The target is a MerR family transcriptional regulator from Chloroflexota, possibly just one domain of it.

Target sequence: MRSGSSLNNYRVSARTQEVRMTSRQQPDWDEPCFVISVVSRMVGVNAQTLRYYERIELVEPSRSGGNIRLYSQRDIERLRRIKTLVYDMGVNAAGVDVILRLTDQIQQLEGTVEVLRGELERVTEEG

Starting minibinder: NEEDDDNEEELERLVNELLDNLSQLTDEEKAEYLKRIVKILAGADNVEVEMLSSDEIRITFEVGGITFIVYASFSEIISYFQFLAYLERHLQ

Predicted structure:
Amino acid sequence: MRSGSSLNNYRVSARTQEVRMTSRQQPDWDEPCFVISVVSRMVGVNAQTLRYYERIELVEPSRSGGNIRLYSQRDIERLRRIKTLVYDMGVNAAGVDVILRLTDQIQQLEGTVEVLRGELERVTEEG
Amino acid sequence: NEEDDDNEEELERLVNELLDNLSQLTDEEKAEYLKRIVKILAGADNVEVEMLSSDEIRITFEVGGITFIVYASFSEIISYFQFLAYLERHLQ
């Protein structure tokens, strides 16, 4: 605005957001924060295999604003389980998928049983 | 897609170069790596990195017409890239 005329009628939509990053607090279990190269080092599985696991839907990492894969700690734990099944037990990808789905179902059913046991205790009179 | 895979591969190279050469890089070199990394990771324009001190940095970038100003510690940023190696060093 170097002239005497004002440009105030034309608005530049410039929003500013300030962020302070800190490592004093560990990421939440579900927070996507690890790029594929770091995950590869952490899990001991090369990046191409990690991309393959996503392609066949064994893992679903999030994407950054630039569309870069971001893995959470939950994703890393799942990848460690996949690695164990494949490399230590010789399970193929289809078998891994089935095993992980069955394990998830078992955990869900065990949770339902615990809820139902709690409900039964609430409605029964203790002598 | 193929363009996203190319960007991710470049990001992998930049991160690995930064981590592998960390002790040998000047502050200006570290800032240049971070500028390129942020550009790819955020899909950002007009990325600037300013060293406020030996470890404190300010990263300024634009995404979708919104300007972000991030204050961070360089050592803290690196800890997220090296989490497993950092943990193993502390366990020994």

Every structure and effect described here was computed from a prediction of the complex, and none was measured.

The first mutant of the binder was Glu8Leu + Ile40Thr + Ile69Tyr. Glu8, in helix 1, had formed salt bridges with the target's Arg51 and Arg69, Ile40 in helix 2 had rested on target Ile68, and Ile69 in strand 3 had lain against target Thr16 and Glu18. Predicted affinity was far lower than for the starting design, which remained the reference. No reliable binding mode emerged. Leucine cannot pair with arginines as glutamate does, but any of the substitutions could have contributed.

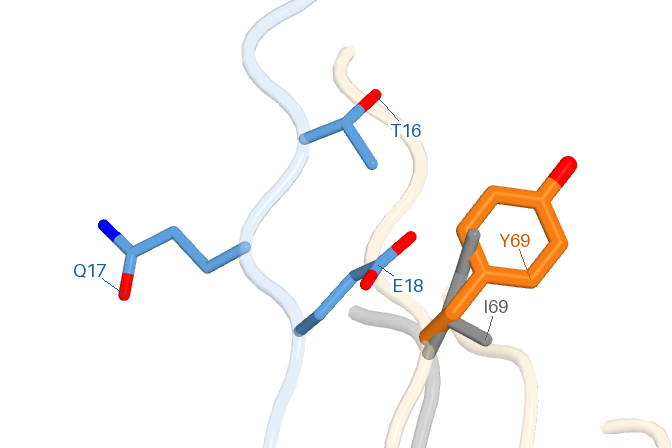
Ile69Tyr overlaid on the earlier pose near target Thr16, Gln17 and Glu18, with the old side chain gray, the new one orange and target residues blue. The close-ups each come from a single predicted structure, whose polar contacts are dashed; a bond that most other predictions lack is treated as absent in the text.

Tyr71Ser replaced a strand 3 residue that had packed on target Arg20 and made backbone hydrogen bonds with target Val19 and Met21. The mutant ranked about level with the reference and was not kept. The pose shifted and the Arg20 contact disappeared, but serine retained the hydrogen bonds, suggesting that the backbone mattered more here than the ring.

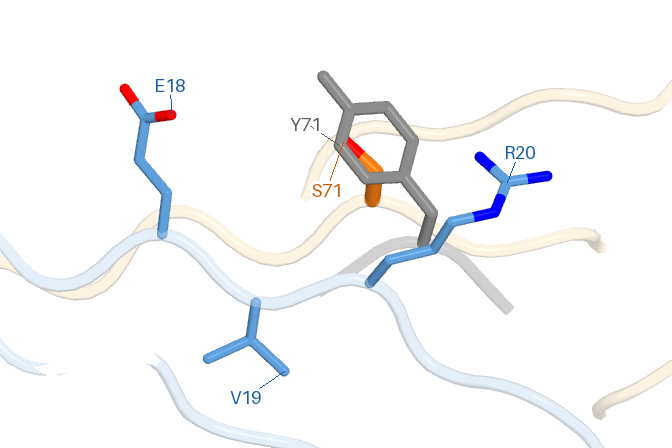
Tyr71Ser beside target Glu18, Val19 and Arg20.

Leu41Pro came next, in helix 2. The leucine had touched the target's Ser64 and Ile68 while its backbone hydrogen-bonded to target Ser64 and Gly66. This was a large predicted loss, and the binder could no longer be placed with confidence. Proline lacks an amide hydrogen and strains helices, so it probably disturbed the local backbone.

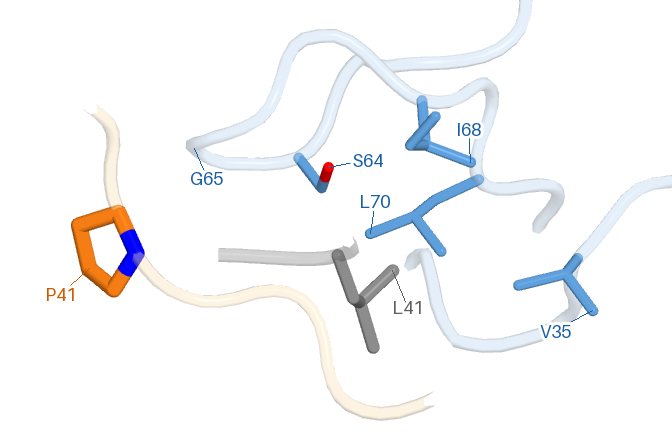
Leu41Pro overlaid on the earlier pose among target Val35, Ser64, Gly65, Ile68 and Leu70.

In Leu19Ala + Glu56Pro + Phe83Ile, the helix 1 leucine had packed on target Arg41, the loop glutamate had grazed target Arg20, and the helix 3 phenylalanine had lacked a stable partner. Predicted affinity hardly moved, so the reference stood. Ala19 and Pro56 made no lasting contact, while Ile83 reached target Met21. The lost contacts may have been minor, or offset by new ones.

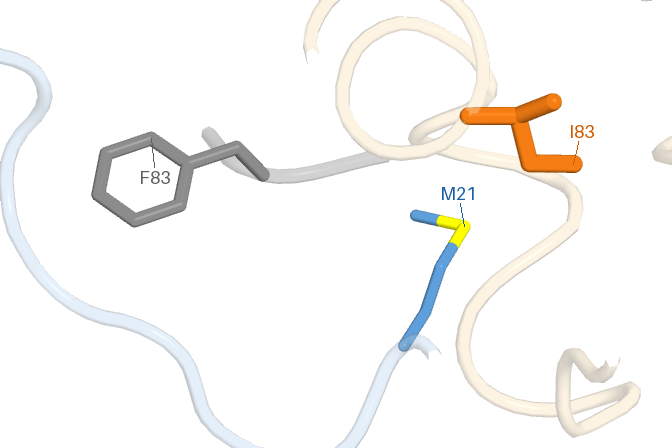
Phe83Ile near target Met21, with the old binder overlaid on the new pose.

Leu19Phe + Ser79Asp changed that same neighbor of target Arg41, along with a helix 3 serine that had no regular contact. The pair was expected to enhance affinity and became the reference. Neither new side chain touched the target consistently. Target Arg51 exchanged its salt bridge to binder Glu12 for bridges to Asp5 and Glu9, but that had also happened with Tyr71Ser, so the contacts left the gain unexplained.

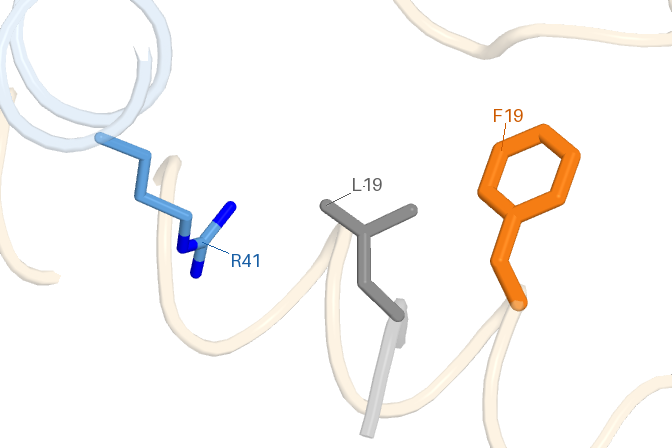
Leu19Phe near target Arg41.

Gly43Arg added a side chain to a binder loop that had only skimmed the target's Gly65 and Gly66. It ranked far higher and was carried forward. The arginine packed on target Gly65 and the pose shifted: binder Glu12 regained target Arg51, Val15 met target Ser37, and the backbone of Asn16 hydrogen-bonded to target Arg41. A long side chain can lie across the exposed backbone of a glycine loop, and this, or the reduced flexibility of the binder's loop, may have favored the new seating.

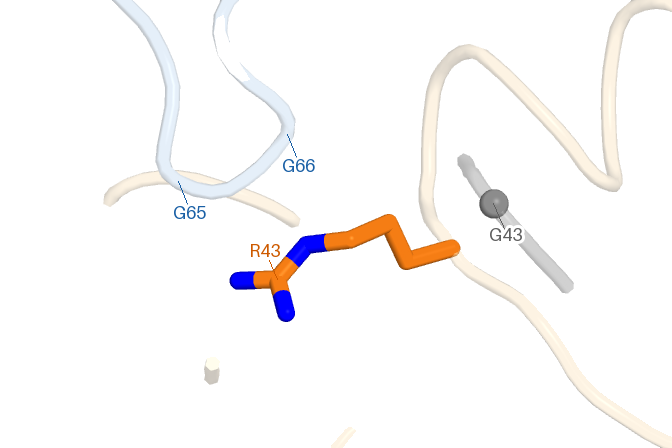
Gly43Arg against target Gly65 and Gly66.

Leu41Phe + Arg43Ser + Gly65Phe followed. Leu41 by now sat on target Val35, Arg43 covered target Gly65, and the binder's own Gly65 lay loosely near target Ala14 and Arg15. Predicted affinity fell sharply and the mutant was dropped. Phe41 contacted target Ile68 and Leu70 instead, Ser43 had no stable partner, and Phe65 made only glancing contact. Losing the arginine was a plausible cause, although the added rings could have shared the blame.

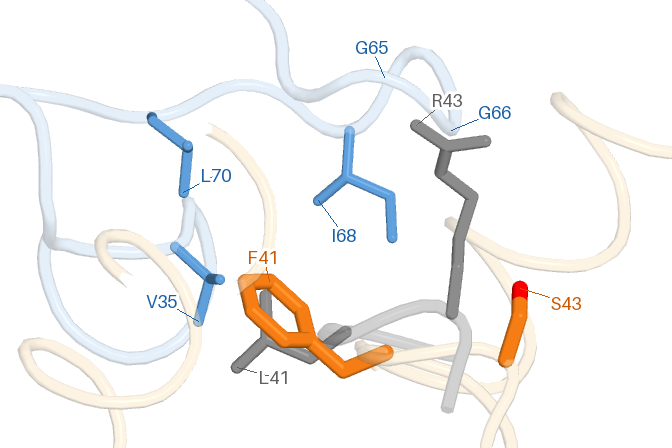
Leu41Phe and Arg43Ser with target Val35, Gly65, Gly66, Ile68 and Leu70.

Glu8Leu + Glu12Gln + Phe68Leu altered helix 1 and strand 3. Both glutamates had paired with target Arg51, Glu8 also with target Arg69, and Phe68 had leaned on target Gln17. The mutant ranked far below the reference and yielded no trustworthy pose. Neutralizing both acids facing this basic patch was a likely cost. Glu8Leu had also been in the first mutant, though it was never tested alone.

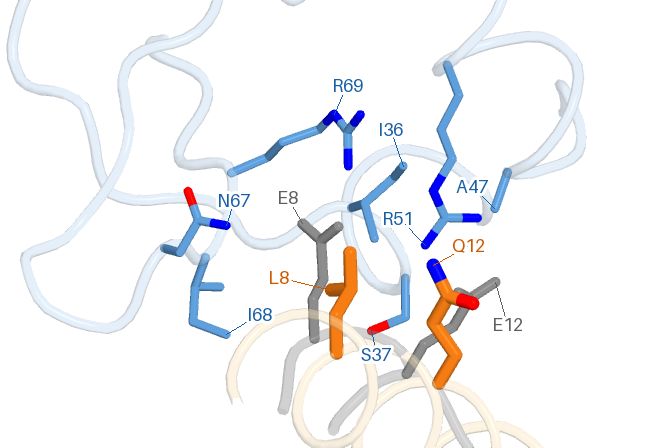
Glu8Leu and Glu12Gln overlaid on the earlier pose near target Ile36, Ser37, Arg51, Ile68 and Arg69.

Phe81Leu trimmed a helix 3 side chain that was only just in reach of target Cys33 and Val38. There was no clear predicted change, and phenylalanine stayed. Leucine brushed the same residues, so the ring apparently added little at this marginal contact.

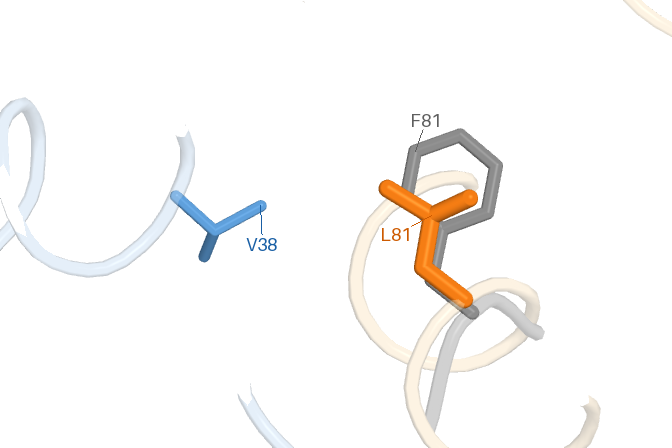
Phe81Leu near target Val38.

Gln82Tyr + Phe83Trp + His90Tyr lay entirely in helix 3. Gln82 had packed on target Cys33 and Phe34, Phe83 on target Val19 and Met21, and His90 had hydrogen-bonded to target Glu31. The combination was expected to reduce affinity greatly and was discarded. Tyr82 reached target Gln25 and Pro27 but left Phe34, Trp83 kept only target Met21, and Tyr90 lost the hydrogen bond. The larger rings may have prevented the helix from lying close to the target.

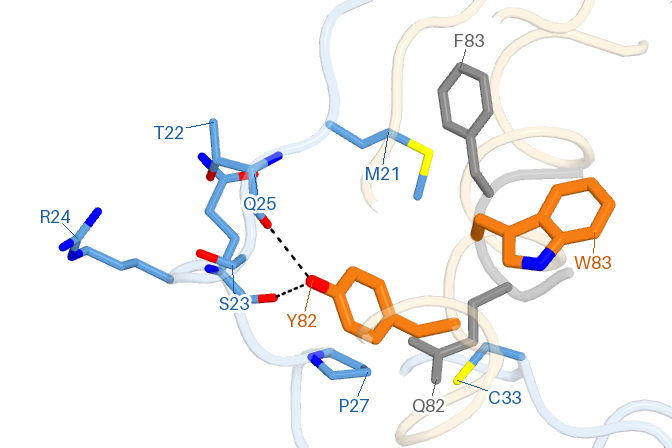
Gln82Tyr and Phe83Trp with target Met21, Gln25, Pro27 and Cys33.

Ala72Val + Tyr80Phe + Gln82Ala involved two residues that had packed on target Met21, from strand 3 and helix 3, and the glutamine on target Cys33 and Phe34. The result was a predicted gain, and this became the reference. Each new residue kept its partners, while binder Glu76 picked up target Met21 and Ile78 picked up target Phe34. All three substitutions made the surface less polar, which plausibly suited these hydrophobic residues, but none could be credited individually.

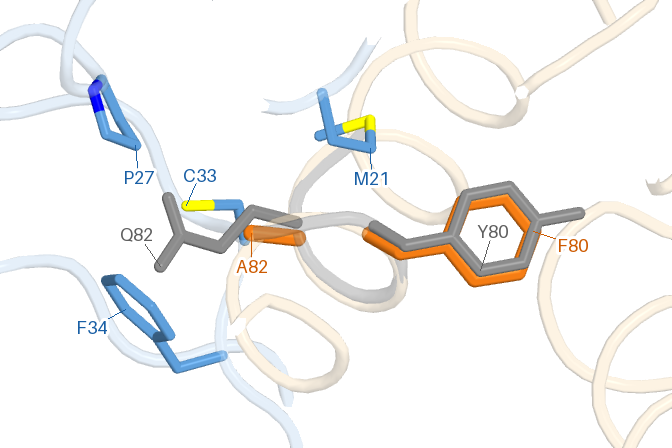
Gln82Ala and Tyr80Phe with target Met21, Pro27, Cys33 and Phe34.

Asp79Ser + Ala82Met restored the original serine where aspartate had grazed target Met21 and Gln26, and lengthened the residue on target Cys33 and Phe34. The ranking was essentially unchanged, and neither was adopted. Ser79 stayed peripheral. Met82 added target Pro27, while binder Ile78 lost target Phe34. Position 82 therefore seemed to have room for a flexible nonpolar chain as well as a small one.

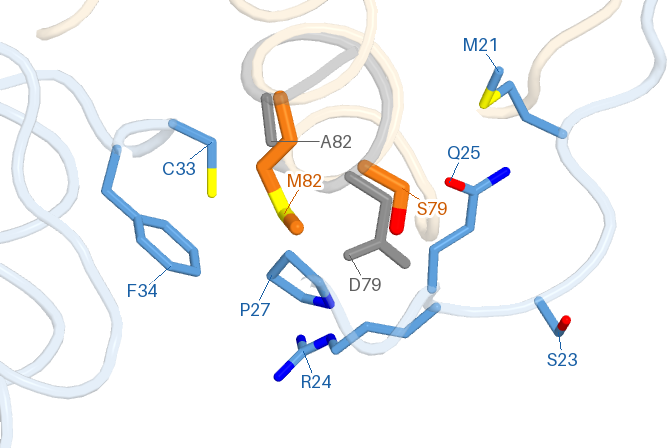
Ala82Met and Asp79Ser with target Met21, Ser23, Pro27, Cys33 and Phe34.

For Phe19Tyr + Gly65Pro, the phenylalanine had by this stage settled on target Arg41, and the binder's glycine was at the fringe near target Val12 and Arg15. Predicted affinity was similar, leaving the reference in place. Tyrosine packed on the same arginine, as either aromatic ring can, and proline barely reached target Arg15.

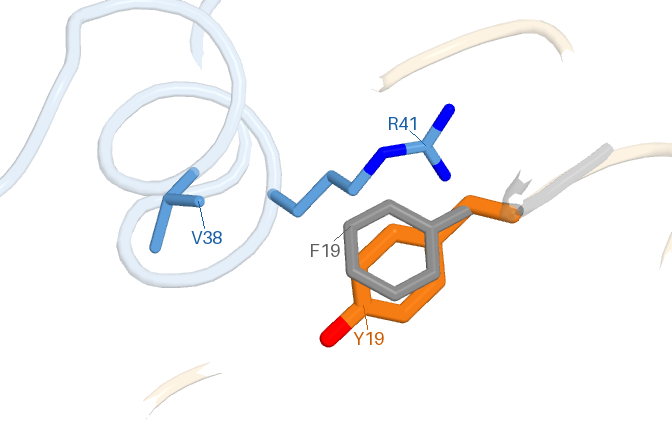
Phe19Tyr beside target Val38 and Arg41.

Asp20Glu + Tyr86Phe + Arg89Gln tested polar contacts on helices 1 and 3. Asp20 had formed a salt bridge with target Arg41, Tyr86 had packed on target Glu31, and Arg89 had paired with that glutamate while touching target Pro32 and Leu70. The mutant ranked neither higher nor lower to any clear degree and was set aside. Both salt bridges vanished, though Phe86 stayed on target Glu31 and Gln89 on target Leu70. Such ion pairs often contribute little when exposed to water, which may have applied here.

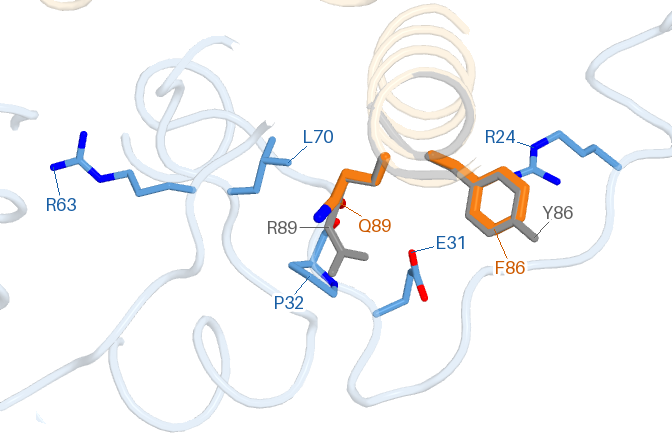
Arg89Gln and Tyr86Phe with target Glu31, Pro32 and Leu70.

Leu41Met + Arg43Lys + Val72Ala changed the residues resting on target Val35, Gly65 and Met21, respectively. No appreciable effect on affinity was predicted, and the reference was retained. Met41 and Ala72 kept their partners, whereas Lys43 touched the target's glycine loop only lightly. Close packing there was thus probably not the whole benefit of Arg43, and another long, basic residue seemed able to stand in. Valine at 72 also looked dispensable.

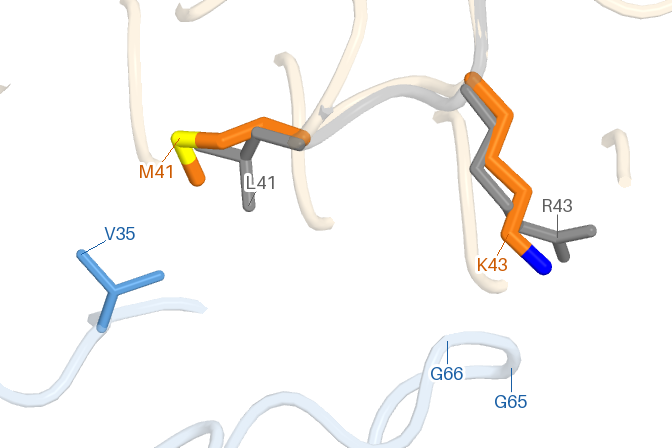
Arg43Lys and Leu41Met with target Val35, Gly65 and Gly66.

Glu8Asn removed the charge that had bridged target Arg51 and Arg69, from a residue that also packed on target Ile68 and hydrogen-bonded to the Arg69 backbone. Predicted affinity held steady, and the substitution was not kept. Asparagine lost the salt bridges but stayed on target Ile68 and hydrogen-bonded to the backbone of target Asn67 and Arg69. With binder Glu12 still present, hydrogen bonding appeared sufficient at position 8, and that is something a leucine side chain cannot supply.

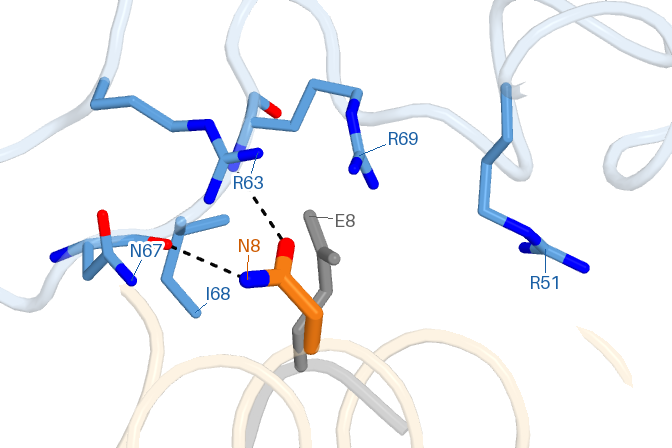
Glu8Asn among target Arg51, Asn67, Ile68 and Arg69.

Glu76Ser + Phe80Leu shortened a loop residue that had lain on target Met21 and Thr22 and a helix 3 residue that had also packed on Met21. It ranked alongside the reference without displacing it. Ser76 hydrogen-bonded to the backbone of target Met21, and Leu80 only grazed that residue. The new bond, or the other binder side chains around the methionine, may have made up for the lost packing.

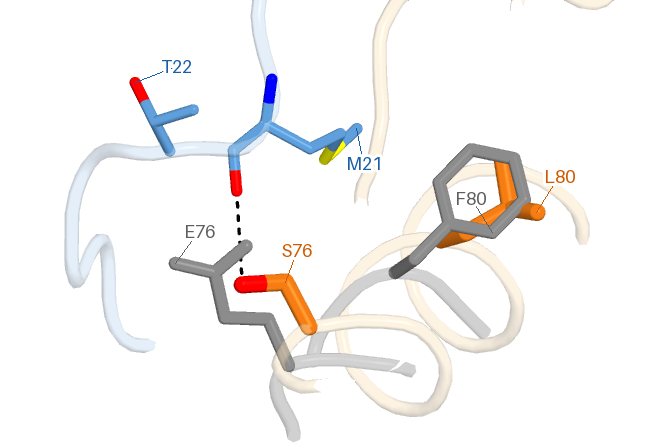
Glu76Ser and Phe80Leu with target Met21 and Thr22.

In Asn7Asp + Asp79Glu + Phe81Leu, all the old residues had been marginal: Asn7 near target Ile68, Asp79 near target Met21 and Gln26, and Phe81 near target Cys33 and Val38. The prediction showed neither gain nor loss, so the reference remained. Glu79 reached target Ser23 and the others stayed at the edge, as might be expected of mild changes at the rim of an interface.

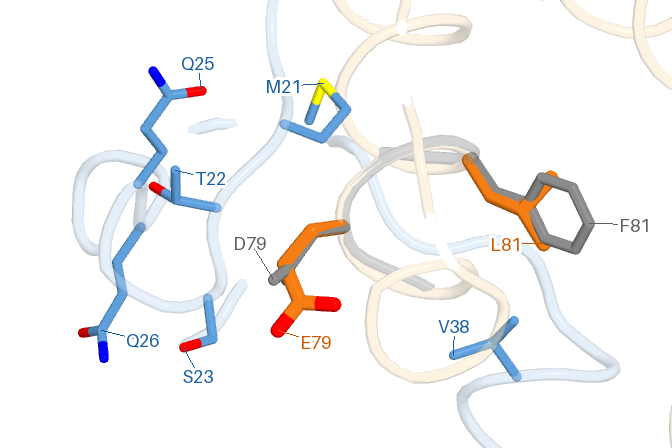
Asp79Glu and Phe81Leu with target Met21, Ser23, Gln26 and Val38.

Ile66Ala cut back a strand 3 side chain that had packed on target Arg15 and Gln17. Predicted affinity was about the same, and isoleucine was retained. Alanine kept only a faint contact with target Arg15, suggesting again that this strand depended more on backbone pairing than on certain of its side chains.

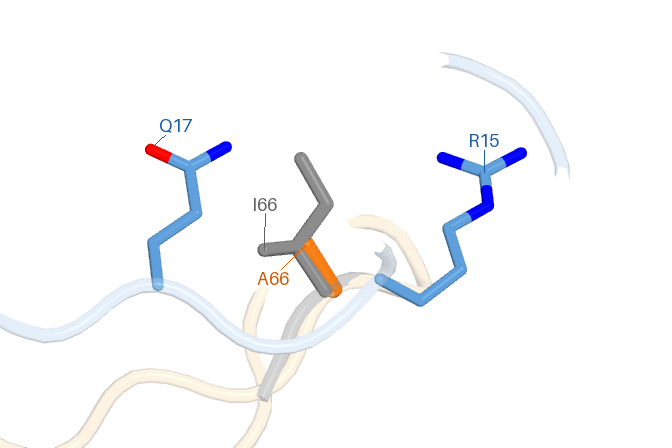
Ile66Ala beside target Arg15 and Gln17.

The best design overall carried Leu19Phe + Gly43Arg + Ala72Val + Tyr80Phe + Ser79Asp + Gln82Ala. It ranked far higher than the starting design, and its interface was predicted with confidence.

Final sequence: NEEDDDNEEELERLVNELFDNLSQLTDEEKAEYLKRIVKILARADNVEVEMLSSDEIRITFEVGGITFIVYVSFSEIIDFFAFLAYLERHLQ

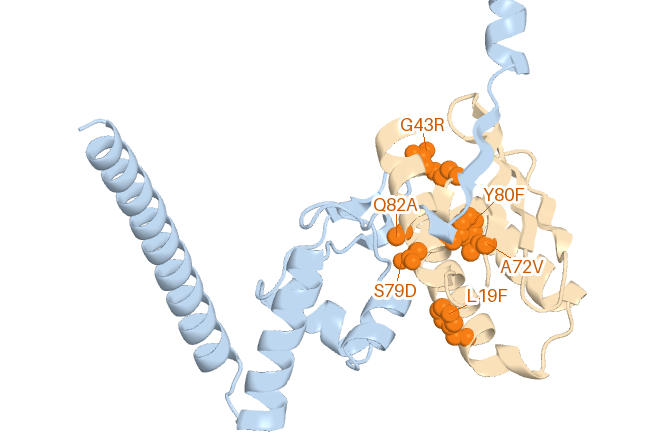
The final complex, with the target pale blue, the binder pale orange and side chains that differ from the start as orange spheres.

For this target, the predictions favored a binder strand paired with the target's Arg15 to Met21 stretch, through the backbone of binder residues 67, 69 and 71. The side chains at 66 and 71 could be small. Beside that strand, they favored a largely nonpolar surface, with binder positions 70, 72, 80 and 83 around target Met21 and positions 78 and 82 on target Phe34. Alanine or methionine suited 82, while enlarging 82, 83 and 90 together with aromatic rings ranked poorly.

On helix 1, the predictions favored polar residues facing target Arg51 and Arg69: glutamate or asparagine at 8, with glutamate at 12. Both mutants containing leucine at 8 were large predicted losses, though each carried other substitutions. Either phenylalanine or tyrosine served at 19, against target Arg41, whereas the salt bridges from binder positions 20 and 89 appeared optional.

The clearest single predicted gain came from arginine at 43, beside the target's Gly65 and Gly66, and lysine seemed an acceptable alternative. Nearby, position 41 did well with leucine or methionine on target Val35. The predictions argued against proline there and, less directly, against combining phenylalanine at 41 and 65 with serine at 43.